# Nanobody design against a Novosphingobium STAS domain-containing protein

Target sequence: MTIPIGTIANLSTAPDIREAILDELKIHSSIEIDCSSVVEADLTFLQILAAARKFAQRESKSISIVPAADPAVAGLIERAGLAGPISAICENLCATGATEQ

Starting nanobody, numbered sequentially along the chain: QVQLQESGGGLVQAGGSLRLSCAASRSVSRIYTANWYRQPPGMQRELVATIVLLENIEYADSVKGRFTISRDRARNTVYLQMNSLKPEDTGVYYCNALIREEDRLEPEDYWGQGTQVTVSS

The predicted pose of the binder on its target:
Amino acid sequence: MTIPIGTIANLSTAPDIREAILDELKIHSSIEIDCSSVVEADLTFLQILAAARKFAQRESKSISIVPAADPAVAGLIERAGLAGPISAICENLCATGATEQ
Amino acid sequence: QVQLQESGGGLVQAGGSLRLSCAASRSVSRIYTANWYRQPPGMQRELVATIVLLENIEYADSVKGRFTISRDRARNTVYLQMNSLKPEDTGVYYCNALIREEDRLEPEDYWGQGTQVTVSS
Repeated sequence: MTIPIGTIANLSTAPDIREAILDELKIHSSIEIDCSSVVEADLTFLQILAAARKFAQRESKSISIVPAADPAVAGLIERAGLAGPISAICENLCATGATEQ
Repeated sequence: QVQLQESGGGLVQAGGSLRLSCAASRSVSRIYTANWYRQPPGMQRELVATIVLLENIEYADSVKGRFTISRDRARNTVYLQMNSLKPEDTGVYYCNALIREEDRLEPEDYWGQGTQVTVSS
């Protein structure tokens, strides 16, 4: 299941985004969050992604993210460790300065 | 199976207004993306407006400030309010939506059959 986010992922759009992610995680073992059109993202959106990823891990489910076309937004999501598989993304982000264990 | 039905088209003088509706034929779990397209006479279909979930909205430059896309969550209906209409807005307007039906795991794209909008000068 691929969930479209749209262009704005911030406090005003966050409740609908959270609801869609949680609804699909109830019935799917794997979801994809399509951030490809996102041009604005804030901490509220990153917190929703982080919470969803923790919920999915606890339920033995997976979340993947299609990266934003805007490099600044893609970098923000990537640096937060939220893009793609957790292990691969964490290693890529940490390779610039530190490795988490 | 879900079917989309457009309504609200017609003939209107330049400067006038119309409100298009696009209703799903039955209750659905969720509409993820809804779009309005138009096909002017003798031209290709073009995107007019997009709404993702409830509030992520984009418009074609040619309609910004004149058209408003919206949704009624309770009625599973998508609207296009068209104000300050111009002759160049003439065409067949189509609604398109990515919809997950209650008894399905994956959403699918659905198209309406279109509604004619004619703006006379």

All structures and binding outcomes here are predicted from modeled complexes, not measured.

## Trial 1

What does p.Leu53Arg + p.Arg100Val do to the starting design, the first parent?

Predicted affinity decreases sharply, and no reliable complex emerges. In the parent, CDR2 Leu53 packs against target Asp16 and Ile17, while CDR3 Arg100 forms a salt bridge with target Glu24. Valine cannot pair with that acid, and arginine may fit poorly beside Ile17; either could be responsible.

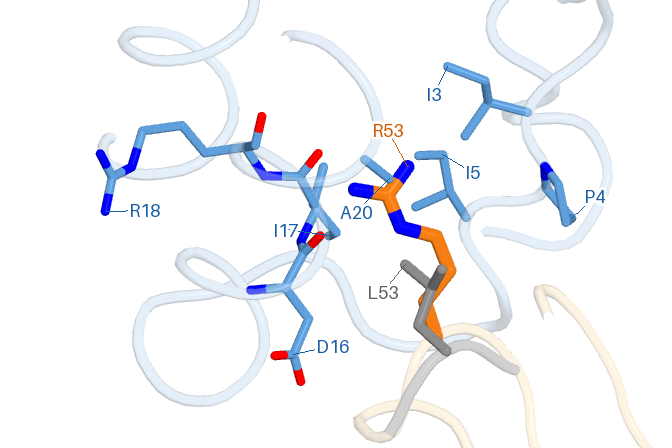
p.Leu53Arg overlaid on the parent's pose near target Asp16 and Ile17, with the old side chain gray, the new orange and the target blue. These views use one predicted model apiece and draw its polar contacts as dashes; the description keeps to bonds found in a majority of the models.

## Trial 2

How does p.Leu54Ser + p.Leu105Ile fare?

Computed binding is essentially unchanged. CDR2 position 54 trades packing on target Asp16 for hydrogen bonds to it. In CDR3, Ile105 keeps the hydrogen bond to target His28, which uses the binder's backbone and so need not depend on the side chain.

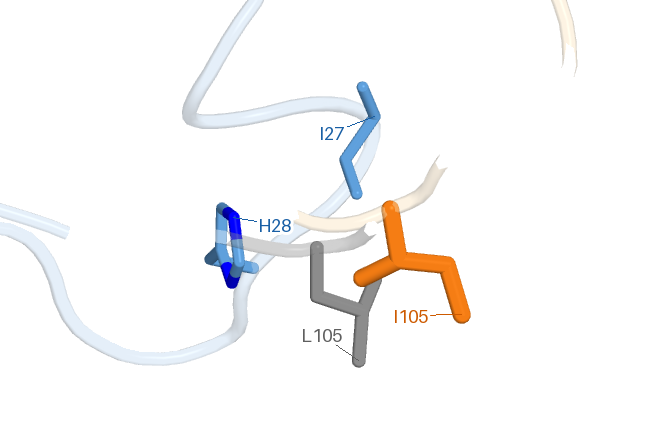
p.Leu105Ile beside target Ile27 and His28.

## Trial 3

What follows from p.Glu58Asp + p.Arg100Gly?

The variant comes out far behind in the prediction, without a dependable pose. The parent's CDR2 Glu58 packs against and hydrogen-bonds to target Thr7, which the shorter aspartate may struggle to reach. Glycine also removes the side chain that pairs with target Glu24.

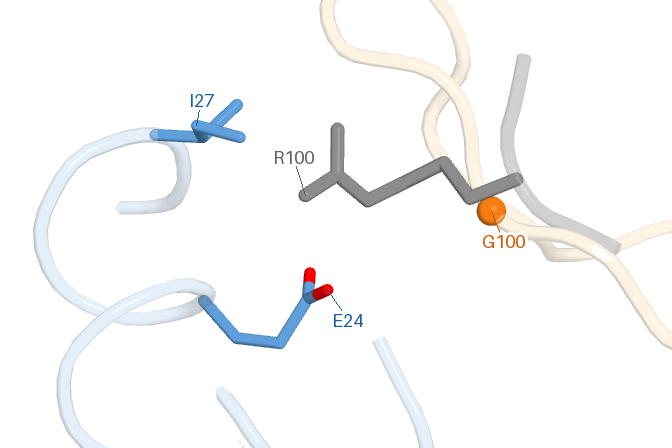
p.Arg100Gly near target Glu24 and Ile27.

## Trial 4

What happens with p.Asn56Ser in CDR2?

Predicted affinity holds about steady. Asn56 hydrogen-bonds to the target backbone at Ile5 and Ile8; serine bonds to it at Thr7 and Ile8, and to the Thr7 side chain. Either small polar residue seems to suit this loop.

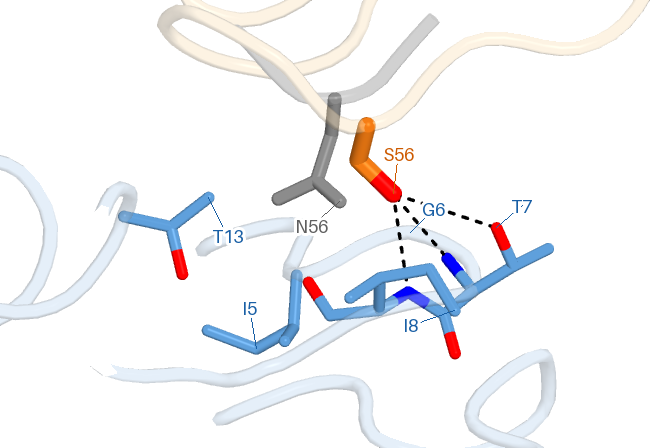
p.Asn56Ser along the target loop from Ile5 to Ile8.

## Trial 5

How does p.Tyr32Ile + p.Glu58Ile compare with the parent?

Computed binding goes down steeply, leaving the pose uncertain. CDR1 Tyr32 normally rests against target Met1, Pro4 and Glu24 and hydrogen-bonds to the last. An isoleucine side chain can supply neither that bond nor Glu58's bond to target Thr7.

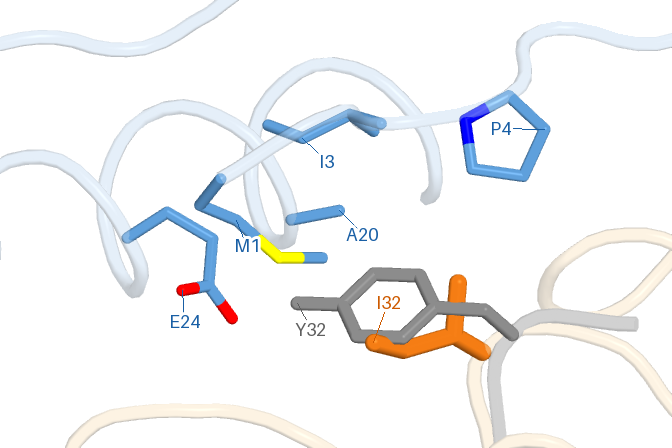
p.Tyr32Ile near target Met1, Pro4 and Glu24.

## Trial 6

What is the effect of p.Asn56Tyr + p.Pro107Ile?

Predicted affinity decreases greatly, and the model settles on no convincing complex. Tyrosine may be too large for Asn56's place against the target backbone. Replacing Pro107, which lies against target Met1, could also reshape CDR3.

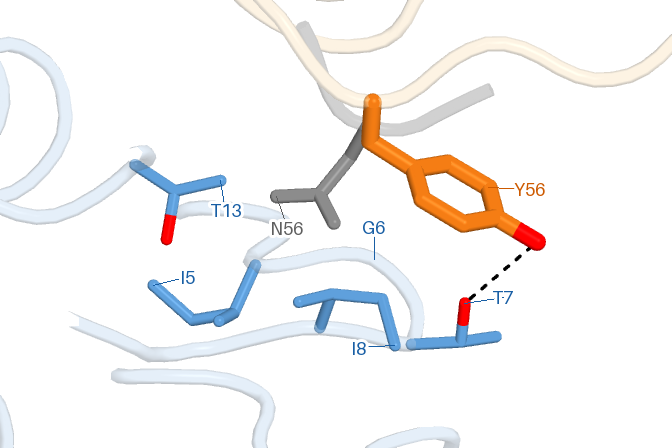
p.Asn56Tyr beside target Ile5, Gly6, Thr7 and Ile8.

## Trial 7

Where does p.Thr33Ile + p.Leu54Asn land?

It comes out ahead in the prediction and becomes the parent. In CDR1, Thr33 only grazes target Pro4, whereas the more hydrophobic isoleucine packs against its ring. Asn54 keeps leucine's packing on target Asp16 and adds a hydrogen bond. Either change could account for the gain.

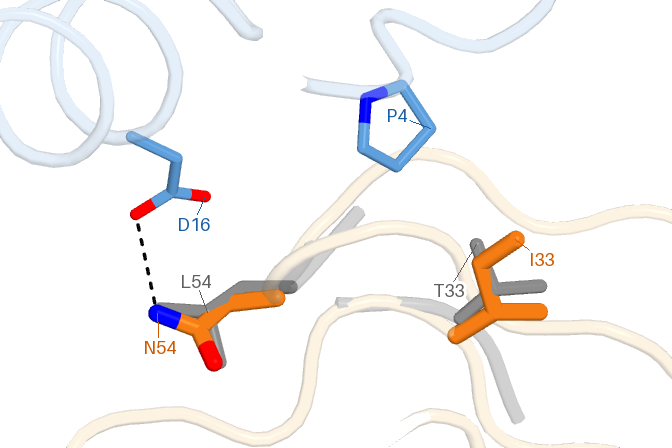
p.Thr33Ile + p.Leu54Asn with target Pro4 and Asp16.

## Trial 8

What does p.Arg30Ser do in CDR1?

Computed binding goes down sharply, with no trustworthy pose. Arg30 lies against Ala20 on the target's helix and forms salt bridges with Glu19 and Asp23. Serine lacks both the reach and the positive charge that this acidic patch appears to need.

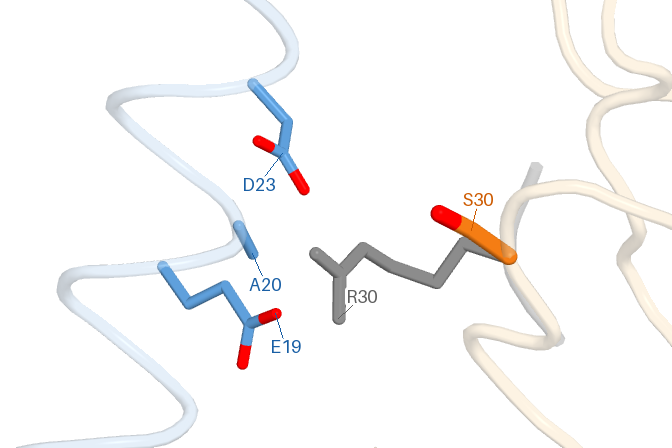
p.Arg30Ser facing target Glu19, Ala20 and Asp23.

## Trial 9

How does p.Asn54Phe + p.Glu55Leu perform?

Predicted affinity increases, and both changes carry forward. Phe54 packs on target Asp16 without asparagine's hydrogen bond. Leu55 hardly touches the target, but replaces a CDR2 acid that sat near Asp16. Relief of repulsion may help, although that close approach also disappears in trials 2 and 4 without a gain.

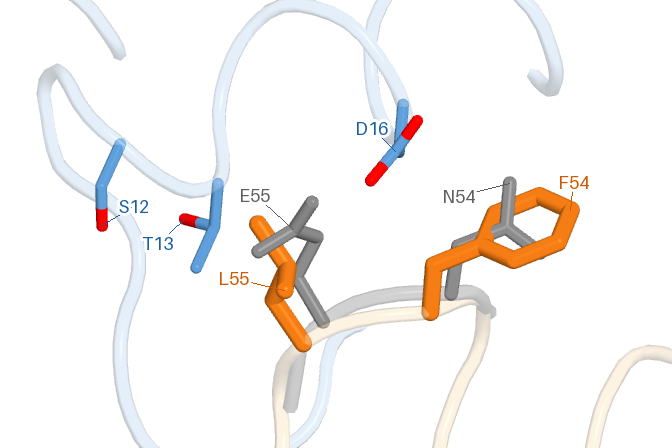
p.Asn54Phe + p.Glu55Leu near target Ser12, Thr13 and Asp16.

## Trial 10

What comes of p.Phe54Asn + p.Glu58Asn?

The variant comes out behind in the prediction. Asn54 regains hydrogen bonding to target Asp16, but framework Arg73 loses its salt bridge to that residue. Asn58 still bonds to target Thr7 yet no longer packs against it. These losses may outweigh the added bonding.

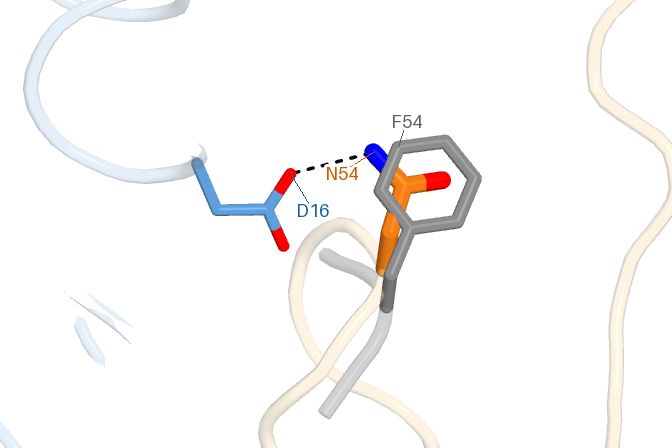
p.Phe54Asn beside target Asp16.

## Trial 11

What about p.Leu55Arg + p.Glu58Asn?

Computed binding stays roughly level, and the parent is kept. Arg55 forms a salt bridge and a backbone hydrogen bond with target Asp16, which Leu55 merely brushes. Asn58 again bonds to target Thr7 without packing, so a gain and a loss may cancel.

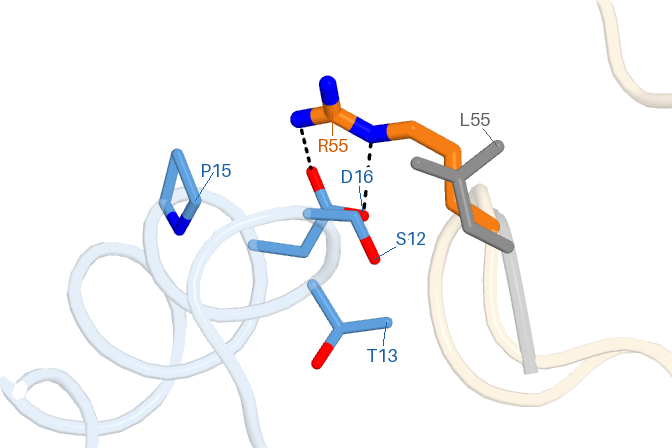
p.Leu55Arg near target Ser12, Thr13 and Asp16.

## Trial 12

How does the design respond to p.Leu53Asn + p.Pro107Ile?

Predicted affinity decreases heavily, and no credible pose remains. Polar asparagine is probably a poor substitute for leucine against target Ile17. However, the proline beside target Met1 is also replaced, as in trial 6, so the cause is unresolved.

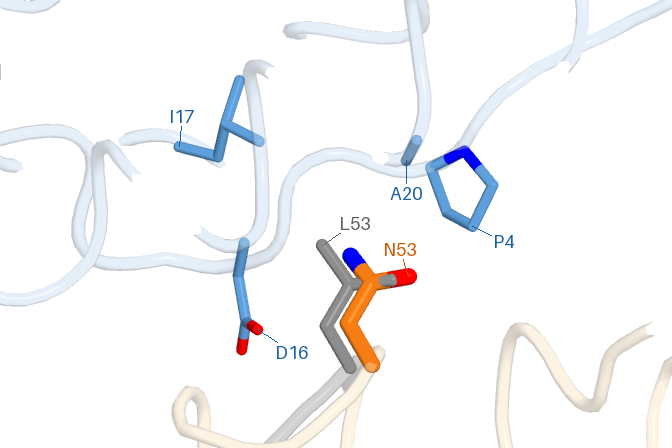
p.Leu53Asn near target Asp16 and Ile17.

## Trial 13

What does p.Leu53Lys + p.Asn56Val yield?

It comes out far behind in the prediction, with no reliable placement on the target. Lysine would bring charge to leucine's contact with target Ile17. Valine's side chain cannot make Asn56's hydrogen bonds to the target backbone at Ile5, Thr7 and Ile8.

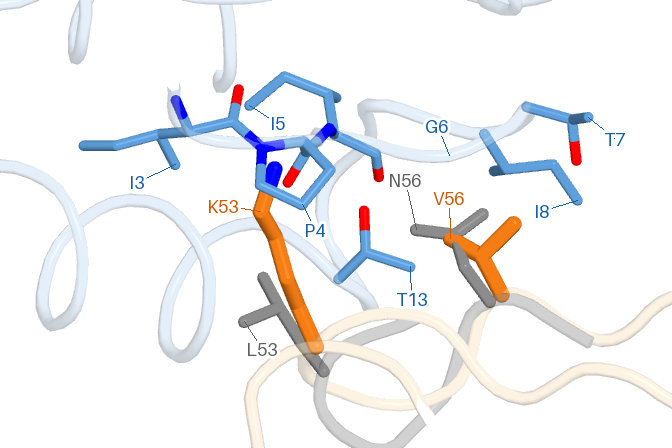
p.Leu53Lys + p.Asn56Val overlaid on the parent's pose near target Pro4 and Ile5 through Ile8.

## Trial 14

What does p.Glu58Asn do alone?

Computed binding goes down. The shorter asparagine now scarcely reaches target Thr7, losing glutamate's hydrogen bond and packing. This change could therefore explain trial 10 by itself, and the result suggests that Arg55 compensates for it in trial 11.

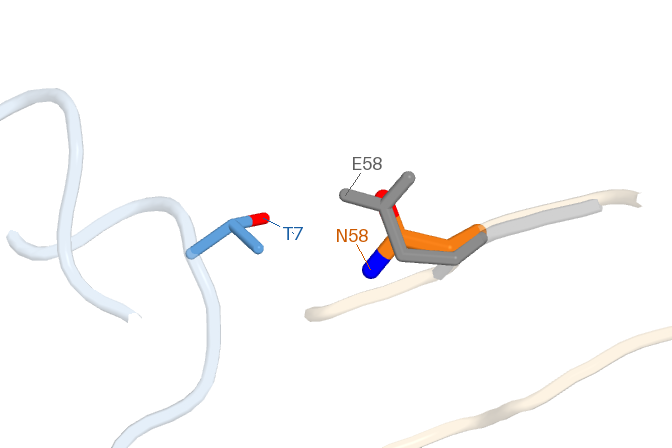
p.Glu58Asn beside target Thr7.

## Trial 15

How does p.Phe54Trp + p.Leu55Ile turn out?

Predicted affinity decreases sharply. Ile55 packs on target Thr13, but Trp54 makes no lasting contact where phenylalanine lay against target Asp16. The binder's Leu53 also loses its packing on Asp16, and Asn56 its bond to the target's Thr7 backbone, suggesting that the pair disturbs CDR2.

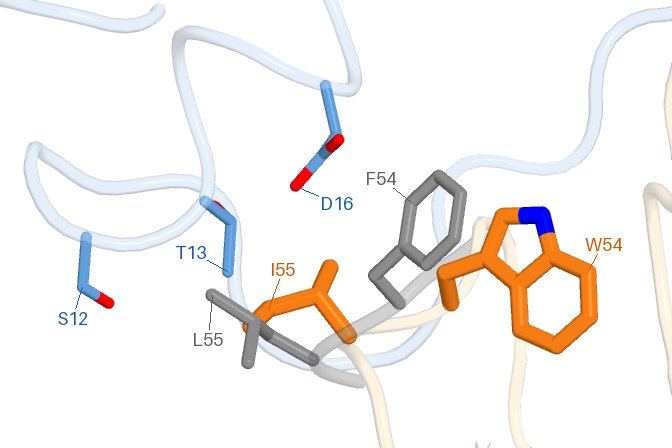
p.Phe54Trp + p.Leu55Ile near target Ser12, Thr13 and Asp16.

## Trial 16

What results from p.Ser29Ala in CDR1?

The variant comes out ahead in the prediction and is the new parent. Neither residue makes steady contact with the target, so direct contacts do not explain the gain. Nearby, the binder's Tyr32 adds packing on target Ile3, perhaps through a small shift in the loop.

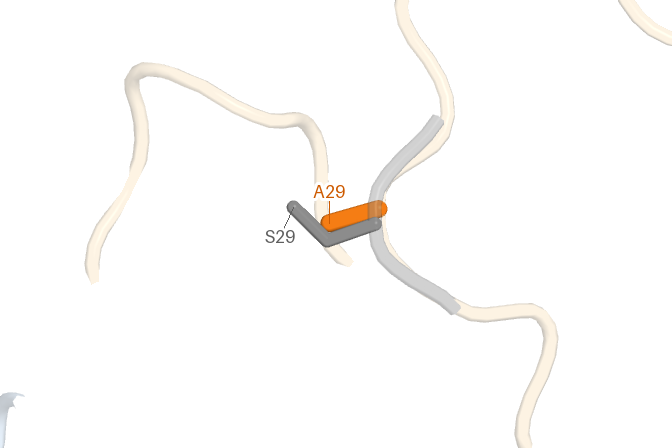
p.Ser29Ala, with no target residue close enough to draw.

## Trial 17

What is the outcome of p.Leu53Ile + p.Leu105Arg?

Computed binding goes down steeply, and the complex cannot be placed with confidence. Isoleucine stays hydrophobic but branches nearer the backbone, which may spoil the fit against target Asp16 and Ile17. Arginine brings charge to where Leu105 packs on target Ile27 and His28. Either could be costly.

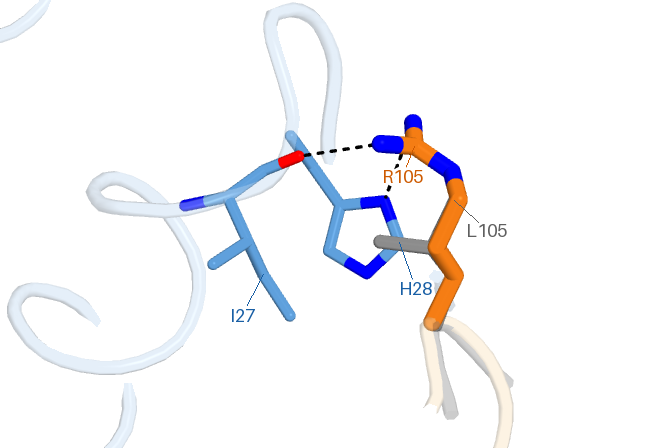
p.Leu105Arg near target Ile27 and His28.

## Trial 18

How does p.Tyr32Lys fare?

Predicted affinity decreases greatly, with no dependable pose. Lysine could in principle pair with target Glu24, but lacks the ring that spans target Met1, Ile3 and Pro4. Opposite charge alone seems unable to replace tyrosine's packing and hydrogen bond.

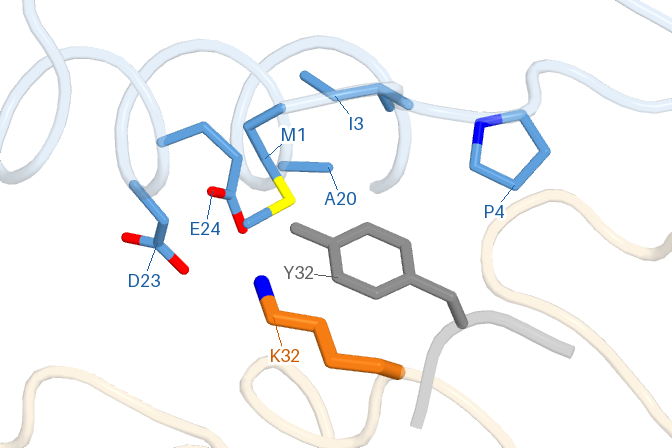
p.Tyr32Lys near target Met1, Ile3, Pro4 and Glu24.

## What the predictions favor

The best design, from trial 16, carries p.Ser29Ala + p.Thr33Ile + p.Leu54Phe + p.Glu55Leu. It has a confidently modeled interface and comes out far ahead of the start in the prediction.

Final sequence: QVQLQESGGGLVQAGGSLRLSCAASRSVARIYIANWYRQPPGMQRELVATIVLFLNIEYADSVKGRFTISRDRARNTVYLQMNSLKPEDTGVYYCNALIREEDRLEPEDYWGQGTQVTVSS

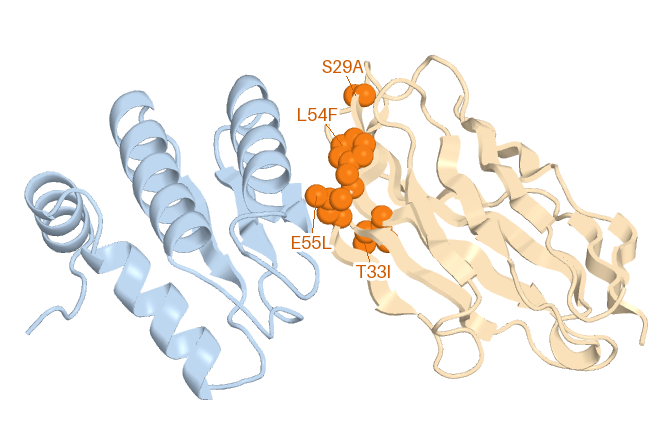
The final complex, with the target pale blue, the binder pale orange and side chains that differ from the start as orange spheres.

The predictions favor arginines facing the target's acidic helix: binder Arg30 at Asp23, Arg73 at Asp16 and Arg100 at Glu24. Against the target's N-terminal stretch they favor aromatic Tyr32, a small polar residue at 56 for the backbone, and Glu58 reaching Thr7. Single changes support positions 30, 32, 56 and 58, along with alanine at 29, away from the interface.

Nonpolar packing completes the modeled interface: binder Ile33 and Val52 on target Pro4, Leu53 on Ile17, Phe54 on Asp16, Leu105 on Ile27 and Pro107 on Met1. Evidence here is less direct, since these positions change only in pairs or not at all. Position 55 accepts leucine or arginine.

The predictions argue against shortening binder Arg30 or Glu58 and against removing Tyr32's ring. More tentatively, they disfavor replacing Leu53, Arg100 or Pro107, placing tyrosine or valine at 56, and combining Trp54 with Ile55.